The binder covers a largely helical patch on CheX, a chemotaxis protein from Desulfosarcina, where methionine and phenylalanine side chains lie among acidic and polar ones.

Target sequence: MDKNLLLEAMKASISEVLETMFFMPVDFGPTDEKSAESIATINPVAARLEFSGSEKGCFHLQVPEALARNISADFMGIDPTRLTRDDVTGTVNEMINMLAGNTLSHYDPTVAFDLSVPEKVPAEKQPPERTGASAMVRLHIQTLDNRMLLAVTFRE

Starting binder, 86 residues: MSRELSEEDEFGWRFLQLFARILPQRKNRDNSRLFKAFEYRIKGFSREVIERFKEYLERLVKYRKSPDIEALRKIISALEKALAKR

Structure prediction before any mutation:
């Protein structure tokens, strides 16, 4: 896999989906560890999604709960006081579907990848550390006053 | 005859294009939640942008320019529903 091409595909995909589908302009945060962790997600809603085709791997998405609730209410047109947990997790699942599909389209537009059904993941089950696993790419996504994480792993 | 779209209509067009690209990638899915959100979002789009995009999708279906014609037909149906409410 081409890490630089993947990173650019992720940035393009994330900007397009979040700005167009969710009216959320984003930037990509600083690379230093202290800055990234100081805006750490509080009680994140997490999802994962597997893909297959000419290559296979997994996407991981983490969204702060407060942000996920706001996105869900706006995206679905639901009164925020009436949101259920299923609404919120369903919205994050839709987000990872859109981000994964769009990223793979940017990364290799000649391949039709198959995407699994997203599944909810507890935040403490984050993507494995990169000890021996060289195909993981992590991208911190900065919103106005929040931060999300999208990570991608490829497997042979 | 091509007319320039307003800034709001250009945004609506980009939204519809992205949705039409993403939906075929969602095989073996219950897309009911996604379509509820879609129908809510397009309420604010002009009749012109909805009609023009529906015509665009109809041409893609007619000439088999998509790997997932059934996904496009579902989008067309949702656009027809939105137009009927106006």
């Amino acid at each position: 896999m081409d890490k630089n091409l993947l990173l650019e595909a992720m940035k393009a995909s994330i900007s397009e989906v979040l700005e167009t589908m969710f009216f959320m302009p984003v930037d990509f945060g600083p690379t230093d560890e202290k800055s990234a962790e100081s805006i750490a997600t509080i009680n994140p809603v997490a999802a994962r999604l597997e893909f297959s085709g000419s290559e296979k791997g997994c996407f991981h998405l983490q969204v702060p709960e407060a942000l996920a609730r706001n996105i869900s209410a706006d995206f679905m047109g639901i009164d925020p006081t009436r949101l259920t947990r299923d609404d919120v997790t369903g919205t994050v699942n839709e987000m990872i579907n859109m981000l994964a599909g769009n990223t793979l389209s940017h990364y290799d537009p000649t391949v039709a990848f198959d995407l699994s059904v997203p599944e909810k993941v507890p935040a403490e089950k984050q993507p494995p550390e990169r000890t021996g696993a060289s195909a993981m790419v992590r991208l911190h996504i900065q919103t106005l006053d929040n931060r999300m994480l999208l990570a991608v792993t490829f497997r042979e | 005859m091509s007319r320039e779209l307003s800034e709001e209509d250009e945004f609506g067009w980009r939204f519809l294009q992205l949705f039409a690209r993403i939906l075929p990638q969602r095989k073996n899915r219950d897309n009911s939640r996604l379509f509820k959100a879609f129908e809510y979002r397009i309420k604010g789009f002009s009749r012109e942008v909805i009609e023009r995009f529906k015509e665009y999708l109809e041409r893609l279906v007619k000439y088999r320019k998509s790997p997932d014609i059934e996904a496009l037909r579902k989008i067309i149906s949702a656009l027809e529903k939105a137009l009927a409410k106006r």

All structures and outcomes here are computed predictions, untested by experiment. Each mutant changes the binder and is compared with the parent, the best design so far.

## Mutant 1

Q: Is lysine in place of both Leu18 and Leu34 predicted to impair binding?

A: Yes, severely, and no reliable pose emerges. In the parent, Leu18 on the first helix rests against the target's Glu16, Val17, Thr20 and Met21, while Leu34 on the second grazes its Phe75, Glu94 and Met98. Burying charge at either partly greasy site is probably costly.

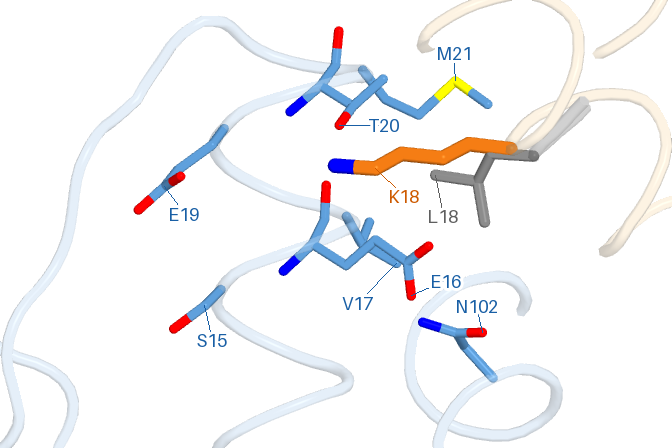
Lysine in place of Leu18, overlaid on the parent's pose near target Val17, Thr20 and Met21, with the old side chain gray, the new orange and the target's residues blue. In every panel, a dashed line is a polar contact in that particular model; only those that persist from model to model count as bonds in the text.

## Mutant 2

Q: How does predicted affinity respond to tyrosine in place of Arg14 and arginine in place of Tyr40?

A: It falls, and the binder's placement becomes uncertain. Arg14 only brushes the target's Thr20, whereas Tyr40, on the second helix, lies against its Met76 and Gly77. Losing that flat ring may be the larger cost, though the changes are not separated.

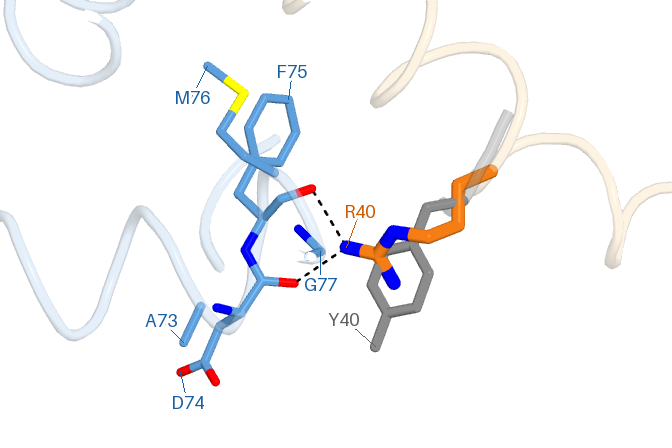
Arginine in place of Tyr40, near target Met76 and Gly77.

## Mutant 3

Q: Would tyrosine in place of Arg41 tighten or loosen the modelled grip?

A: Loosen it greatly, leaving no dependable pose. Arg41, on the second helix, forms a salt bridge with the target's Asp74, hydrogen-bonds to its Met21 backbone and leans on its Phe23 and Phe75. A rigid, neutral ring presumably cannot match that flexible reach and positive tip.

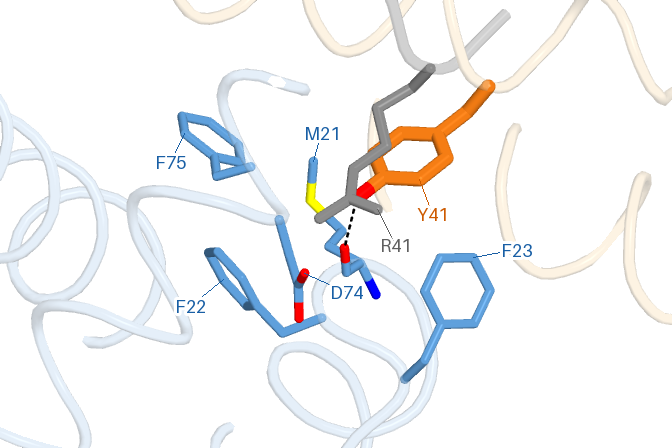
Tyrosine in place of Arg41, near target Met21, Phe23, Asp74 and Phe75.

## Mutant 4

Q: What do glutamate in place of Arg14 and valine in place of Arg26 mean for complex formation?

A: It is predicted to be strongly disfavoured, with no settled pose. Arg26, in a loop, pairs with the target's Glu94 and touches its Asn97. Together the changes remove two positive charges and add a negative one, which may suit this acidic surface poorly.

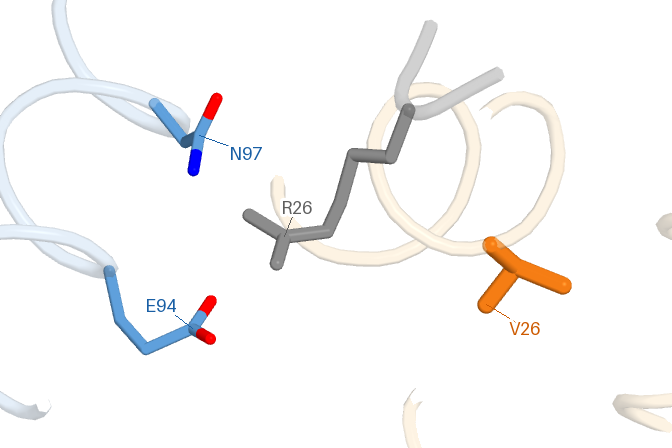
Valine in place of Arg26, overlaid on the parent's pose near target Glu94 and Asn97.

## Mutant 5

Q: Tighter or looser binding with tryptophan in place of Lys36 and glutamate in place of Tyr40?

A: Looser, by prediction, and the docking is uncertain. Lys36 just reaches the target's Met76, which Tyr40 covers. Glutamate is a poor partner for methionine and brings negative charge near the target's Asp74, but the bulky tryptophan could also be responsible.

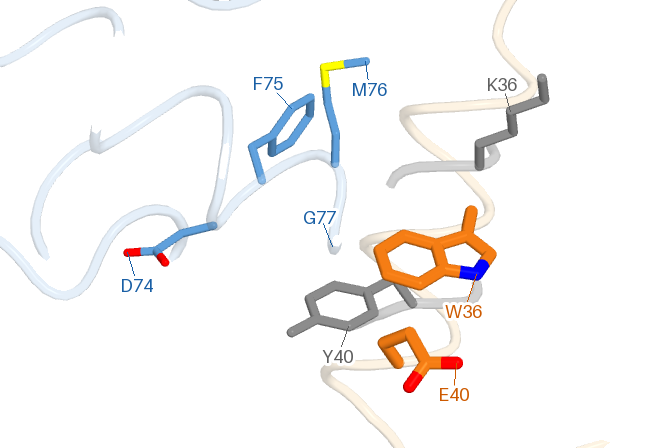
Glutamate in place of Tyr40 and tryptophan in place of Lys36, near target Met76 and Gly77.

## Mutant 6

Q: With asparagine in place of Leu18, is the mutant expected to bind more tightly than the parent?

A: No, far less tightly, and it finds no convincing pose. This lone change suggests that the target's Val17 and Met21 need a nonpolar partner, since even an uncharged amide of similar size serves badly.

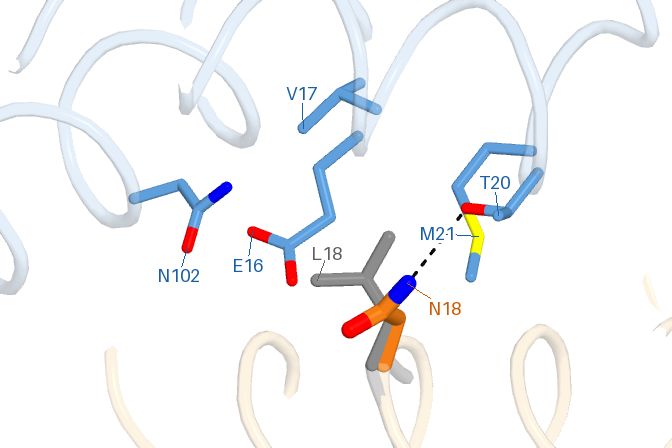
Asparagine in place of Leu18, near target Val17, Thr20 and Met21.

## Mutant 7

Q: Do tyrosine in place of Ile22 and alanine in place of Arg41 impair modelled binding?

A: Yes, badly, and no pose can be trusted. Ile22, on the first helix, meets the target's Met98, where tyrosine may be too large. Alanine cannot supply Arg41's salt bridge or hydrogen bond. Either change could explain the loss.

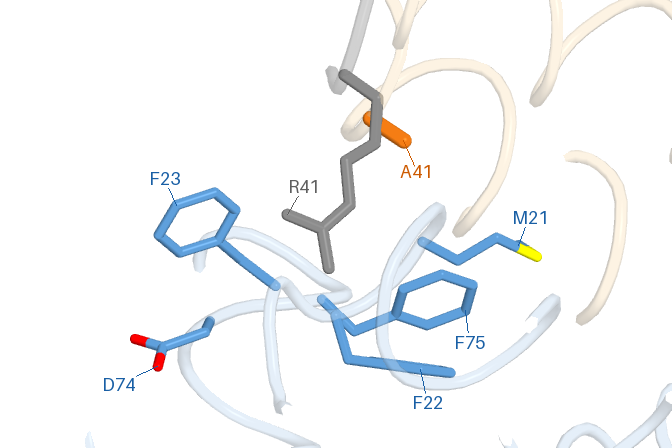
Alanine in place of Arg41, near target Met21, Phe23, Asp74 and Phe75.

## Mutant 8

Q: What happens to predicted affinity with phenylalanine in place of Leu18 and lysine in place of Arg41?

A: It rises, and this mutant becomes the parent. Phe18 keeps leucine's partners and also reaches the target's Asn102. Lys41 still lies along the target's Phe23 and Phe75, but a hydrogen bond to the Asp74 backbone replaces arginine's polar contacts. Fuller packing at 18 is a plausible cause, though neither change is tested alone.

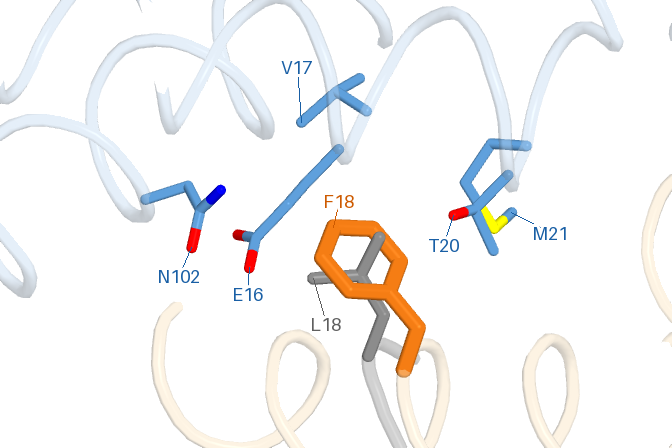
Phenylalanine in place of Leu18, near target Val17, Met21 and Asn102.

## Mutant 9

Q: Would methionine in place of Phe15 and glycine in place of Lys36 tighten or loosen the predicted grip?

A: Loosen it. Met15, on the first helix, touches the target's Thr20 and Met21 just as phenylalanine does. Gly36 gives up the contact with target Met76, and the binder's Arg26 slips off target Asn97. Glycine may also weaken the second helix.

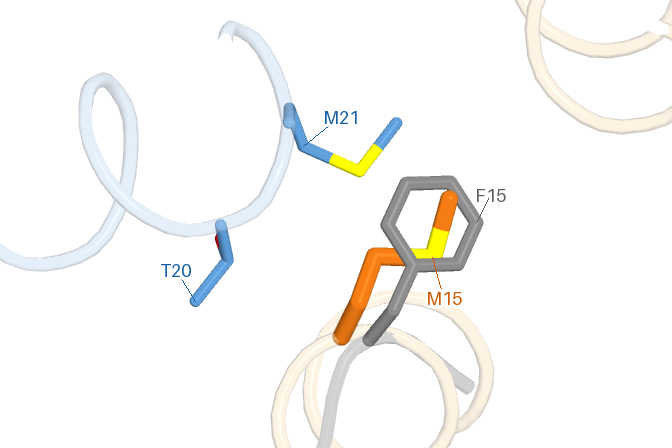
Methionine in place of Phe15, near target Thr20 and Met21.

## Mutant 10

Q: How should lysine in place of Arg21 and glutamine in place of Arg33 affect complex formation?

A: It is predicted to be about unaffected, so the parent stays. Lys21 loses arginine's salt bridge to the target's Glu16 and hydrogen bond to its Asn102. Gln33 keeps only target Met76, dropping Gly90, Glu94 and a salt bridge to Asp87. Exposed salt bridges may gain little over contact with water.

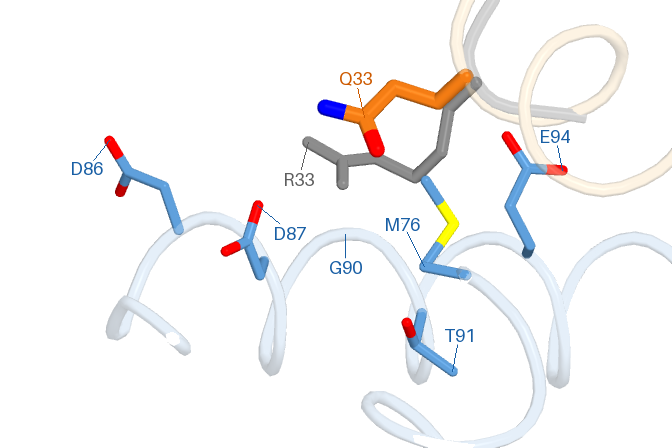
Glutamine in place of Arg33, near target Met76, Asp87, Gly90 and Glu94.

## Mutant 11

Q: Tighter or looser with phenylalanine in place of Arg33?

A: Much tighter, as modelled, making this the new parent. From the second helix, the ring settles against the target's Met76, Asp87, Gly90, Thr91 and Glu94, sacrificing the Asp87 salt bridge and adding Thr91. Glycine has no side chain, so Gly90 probably leaves a hollow that a flat ring fills well.

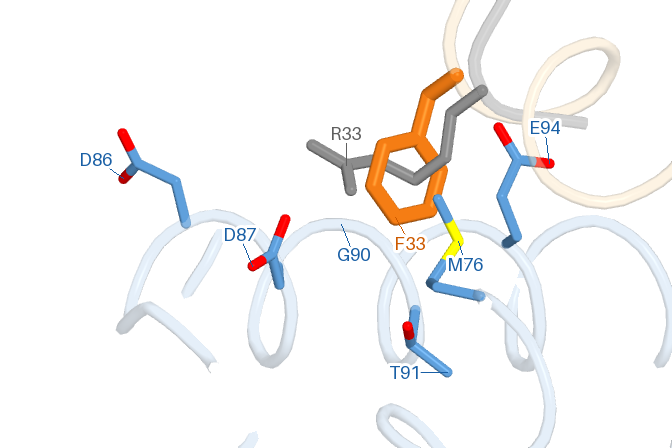
Phenylalanine in place of Arg33, near target Met76, Asp87, Gly90, Thr91 and Glu94.

## Mutant 12

Q: With asparagine in place of Phe33 and lysine in place of Leu34, does the mutant bind more tightly than the parent?

A: No, far less tightly in the prediction, with no credible pose. The ring is gone, and so is Leu34's packing against the target's Glu94. Lysine at 34 also appears in mutant 1, which makes it suspect, but it is never tested alone.

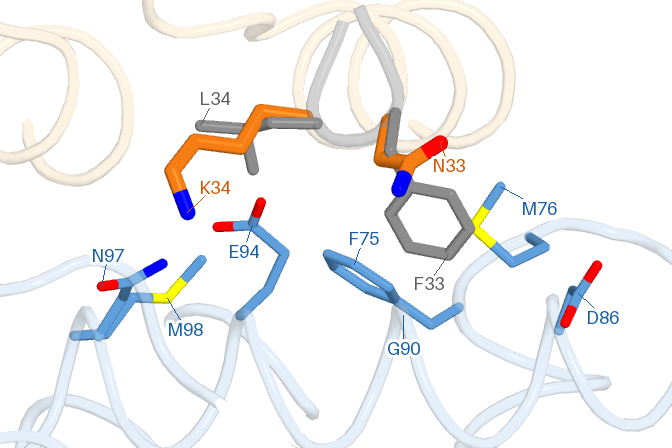
Asparagine in place of Phe33 and lysine in place of Leu34, overlaid on the parent's pose near target Met76, Gly90 and Glu94.

## Mutant 13

Q: Are glutamate in place of Arg14 and threonine in place of Phe33 expected to impair binding?

A: Yes. Glu14 skims the target's Thr20 much as arginine does, but Thr33 retains only Met76 among the ring's partners. The shorter side chain likely leaves the hollow empty, although the charge reversal may contribute.

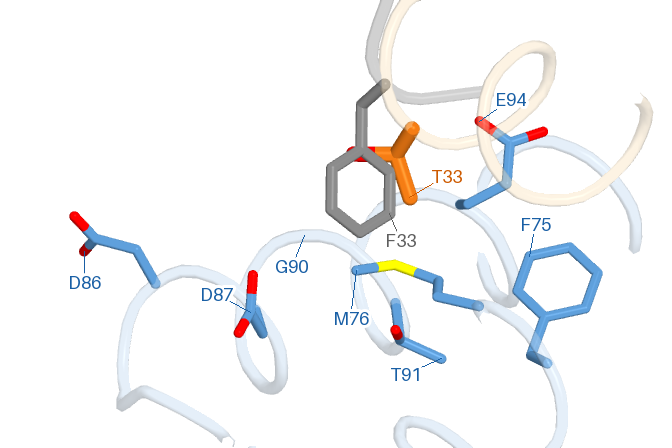
Threonine in place of Phe33, near target Met76, Gly90 and Thr91.

## Mutant 14

Q: How does predicted affinity move with threonine in place of Arg26 and serine in place of Arg29?

A: It holds roughly steady, and the parent is kept. In the loop, Thr26 trades the salt bridge with the target's Glu94 for packing on its Met98, while keeping Asn97. Ser29 loses arginine's hold on target Asn97 and Val117. New contacts from the binder's Phe19, Ile22 and Gln25 may compensate. The Glu94 bridge therefore seems dispensable here and is unlikely to explain mutant 4 by itself.

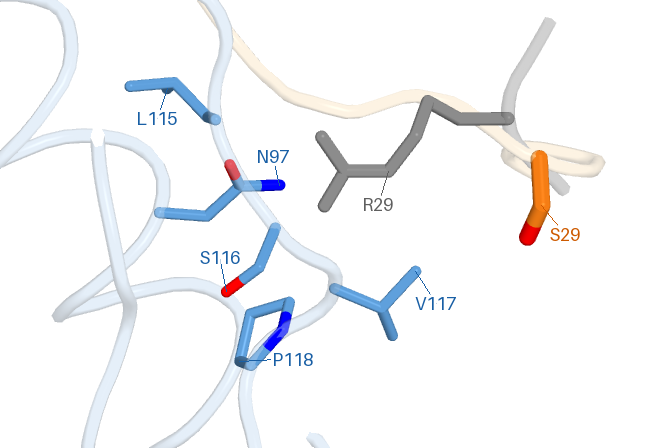
Serine in place of Arg29, near target Asn97 and Val117.

## Mutant 15

Q: Would methionine in place of Ile22 and valine in place of Phe33 tighten or loosen the computed grip?

A: Loosen it. Met22 preserves the contact with the target's Met98, but Val33 reaches only its Met76 and Glu94, and the binder's Leu34 parts from that glutamate. Being nonpolar seems insufficient at 33 without the ring's size.

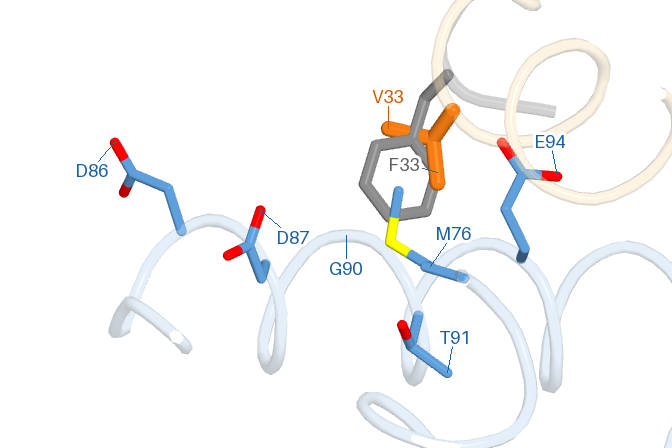
Valine in place of Phe33, near target Met76, Gly90 and Glu94.

## Mutant 16

Q: What do lysine in place of Phe11 and glutamine in place of Arg29 do to complex formation?

A: It is predicted to be favoured, and both changes carry forward. Lys11, on the first helix, only grazes the target's Phe23, against which phenylalanine packs. Gln29 keeps the hydrogen bond to target Asn97 but leaves Val117. These reduced contacts do not explain the gain.

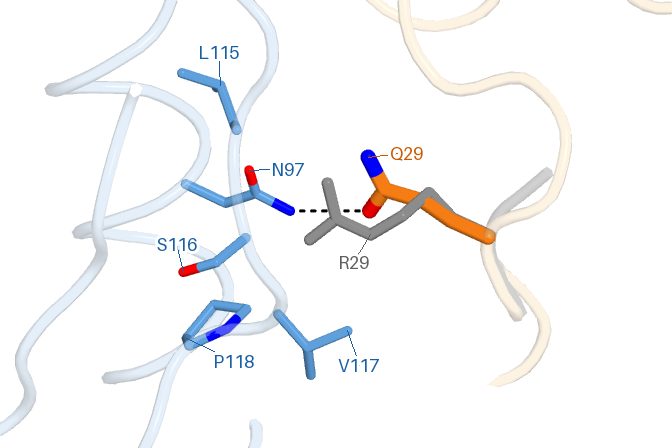
Glutamine in place of Arg29, near target Asn97 and Val117.

## Mutant 17

Q: Tighter or looser with glutamine in place of Lys36 and alanine in place of Lys85?

A: Neither, really, by prediction, so the parent stands. Gln36 touches the target's Met76 as lysine does, suggesting that charge matters little there. Position 85, on the fourth helix, has no lasting target contact with either side chain.

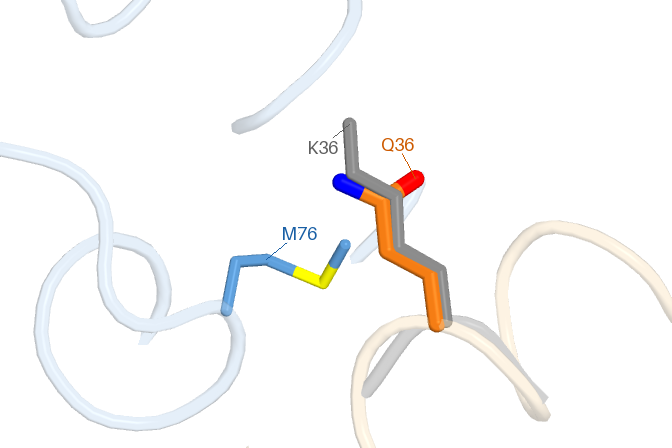
Glutamine in place of Lys36, beside target Met76.

## What the target wants

The best design is mutant 16, which carries Lys11, Phe18, Gln29, Phe33 and Lys41. It is predicted to bind far better than the start, with a confidently modelled interface.

Final sequence: MSRELSEEDEKGWRFLQFFARILPQRKNQDNSFLFKAFEYKIKGFSREVIERFKEYLERLVKYRKSPDIEALRKIISALEKALAKR

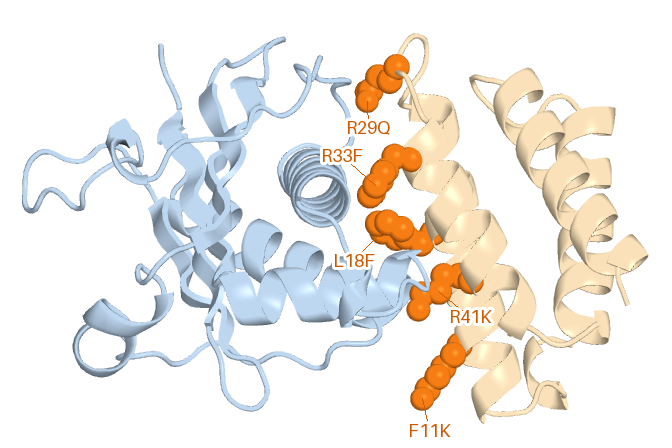
The final complex, with the target pale blue, the binder pale orange and side chains that differ from the start as orange spheres.

The predictions favour two nonpolar anchors on the binder: leucine or phenylalanine at 18, against the target's Val17, Thr20 and Met21, and phenylalanine at 33, across its Met76, Gly90 and Thr91. The ring at 33 gives the only gain traced to a single change. Position 41 appears to need a long, positive side chain that lies along target Phe75 and reaches Asp74, with which Lys41 forms a salt bridge in the final model.

On evidence from paired changes only, the predictions also favour keeping the binder's Phe15, Ile22, Leu34 and Tyr40, while its arginines at 21, 26 and 29 look replaceable. They disfavour polar residues at 18 and tyrosine at 41 and, less certainly, small side chains at 33 or 41, charge at 34 or 40, glutamate at 14 and glycine at 36.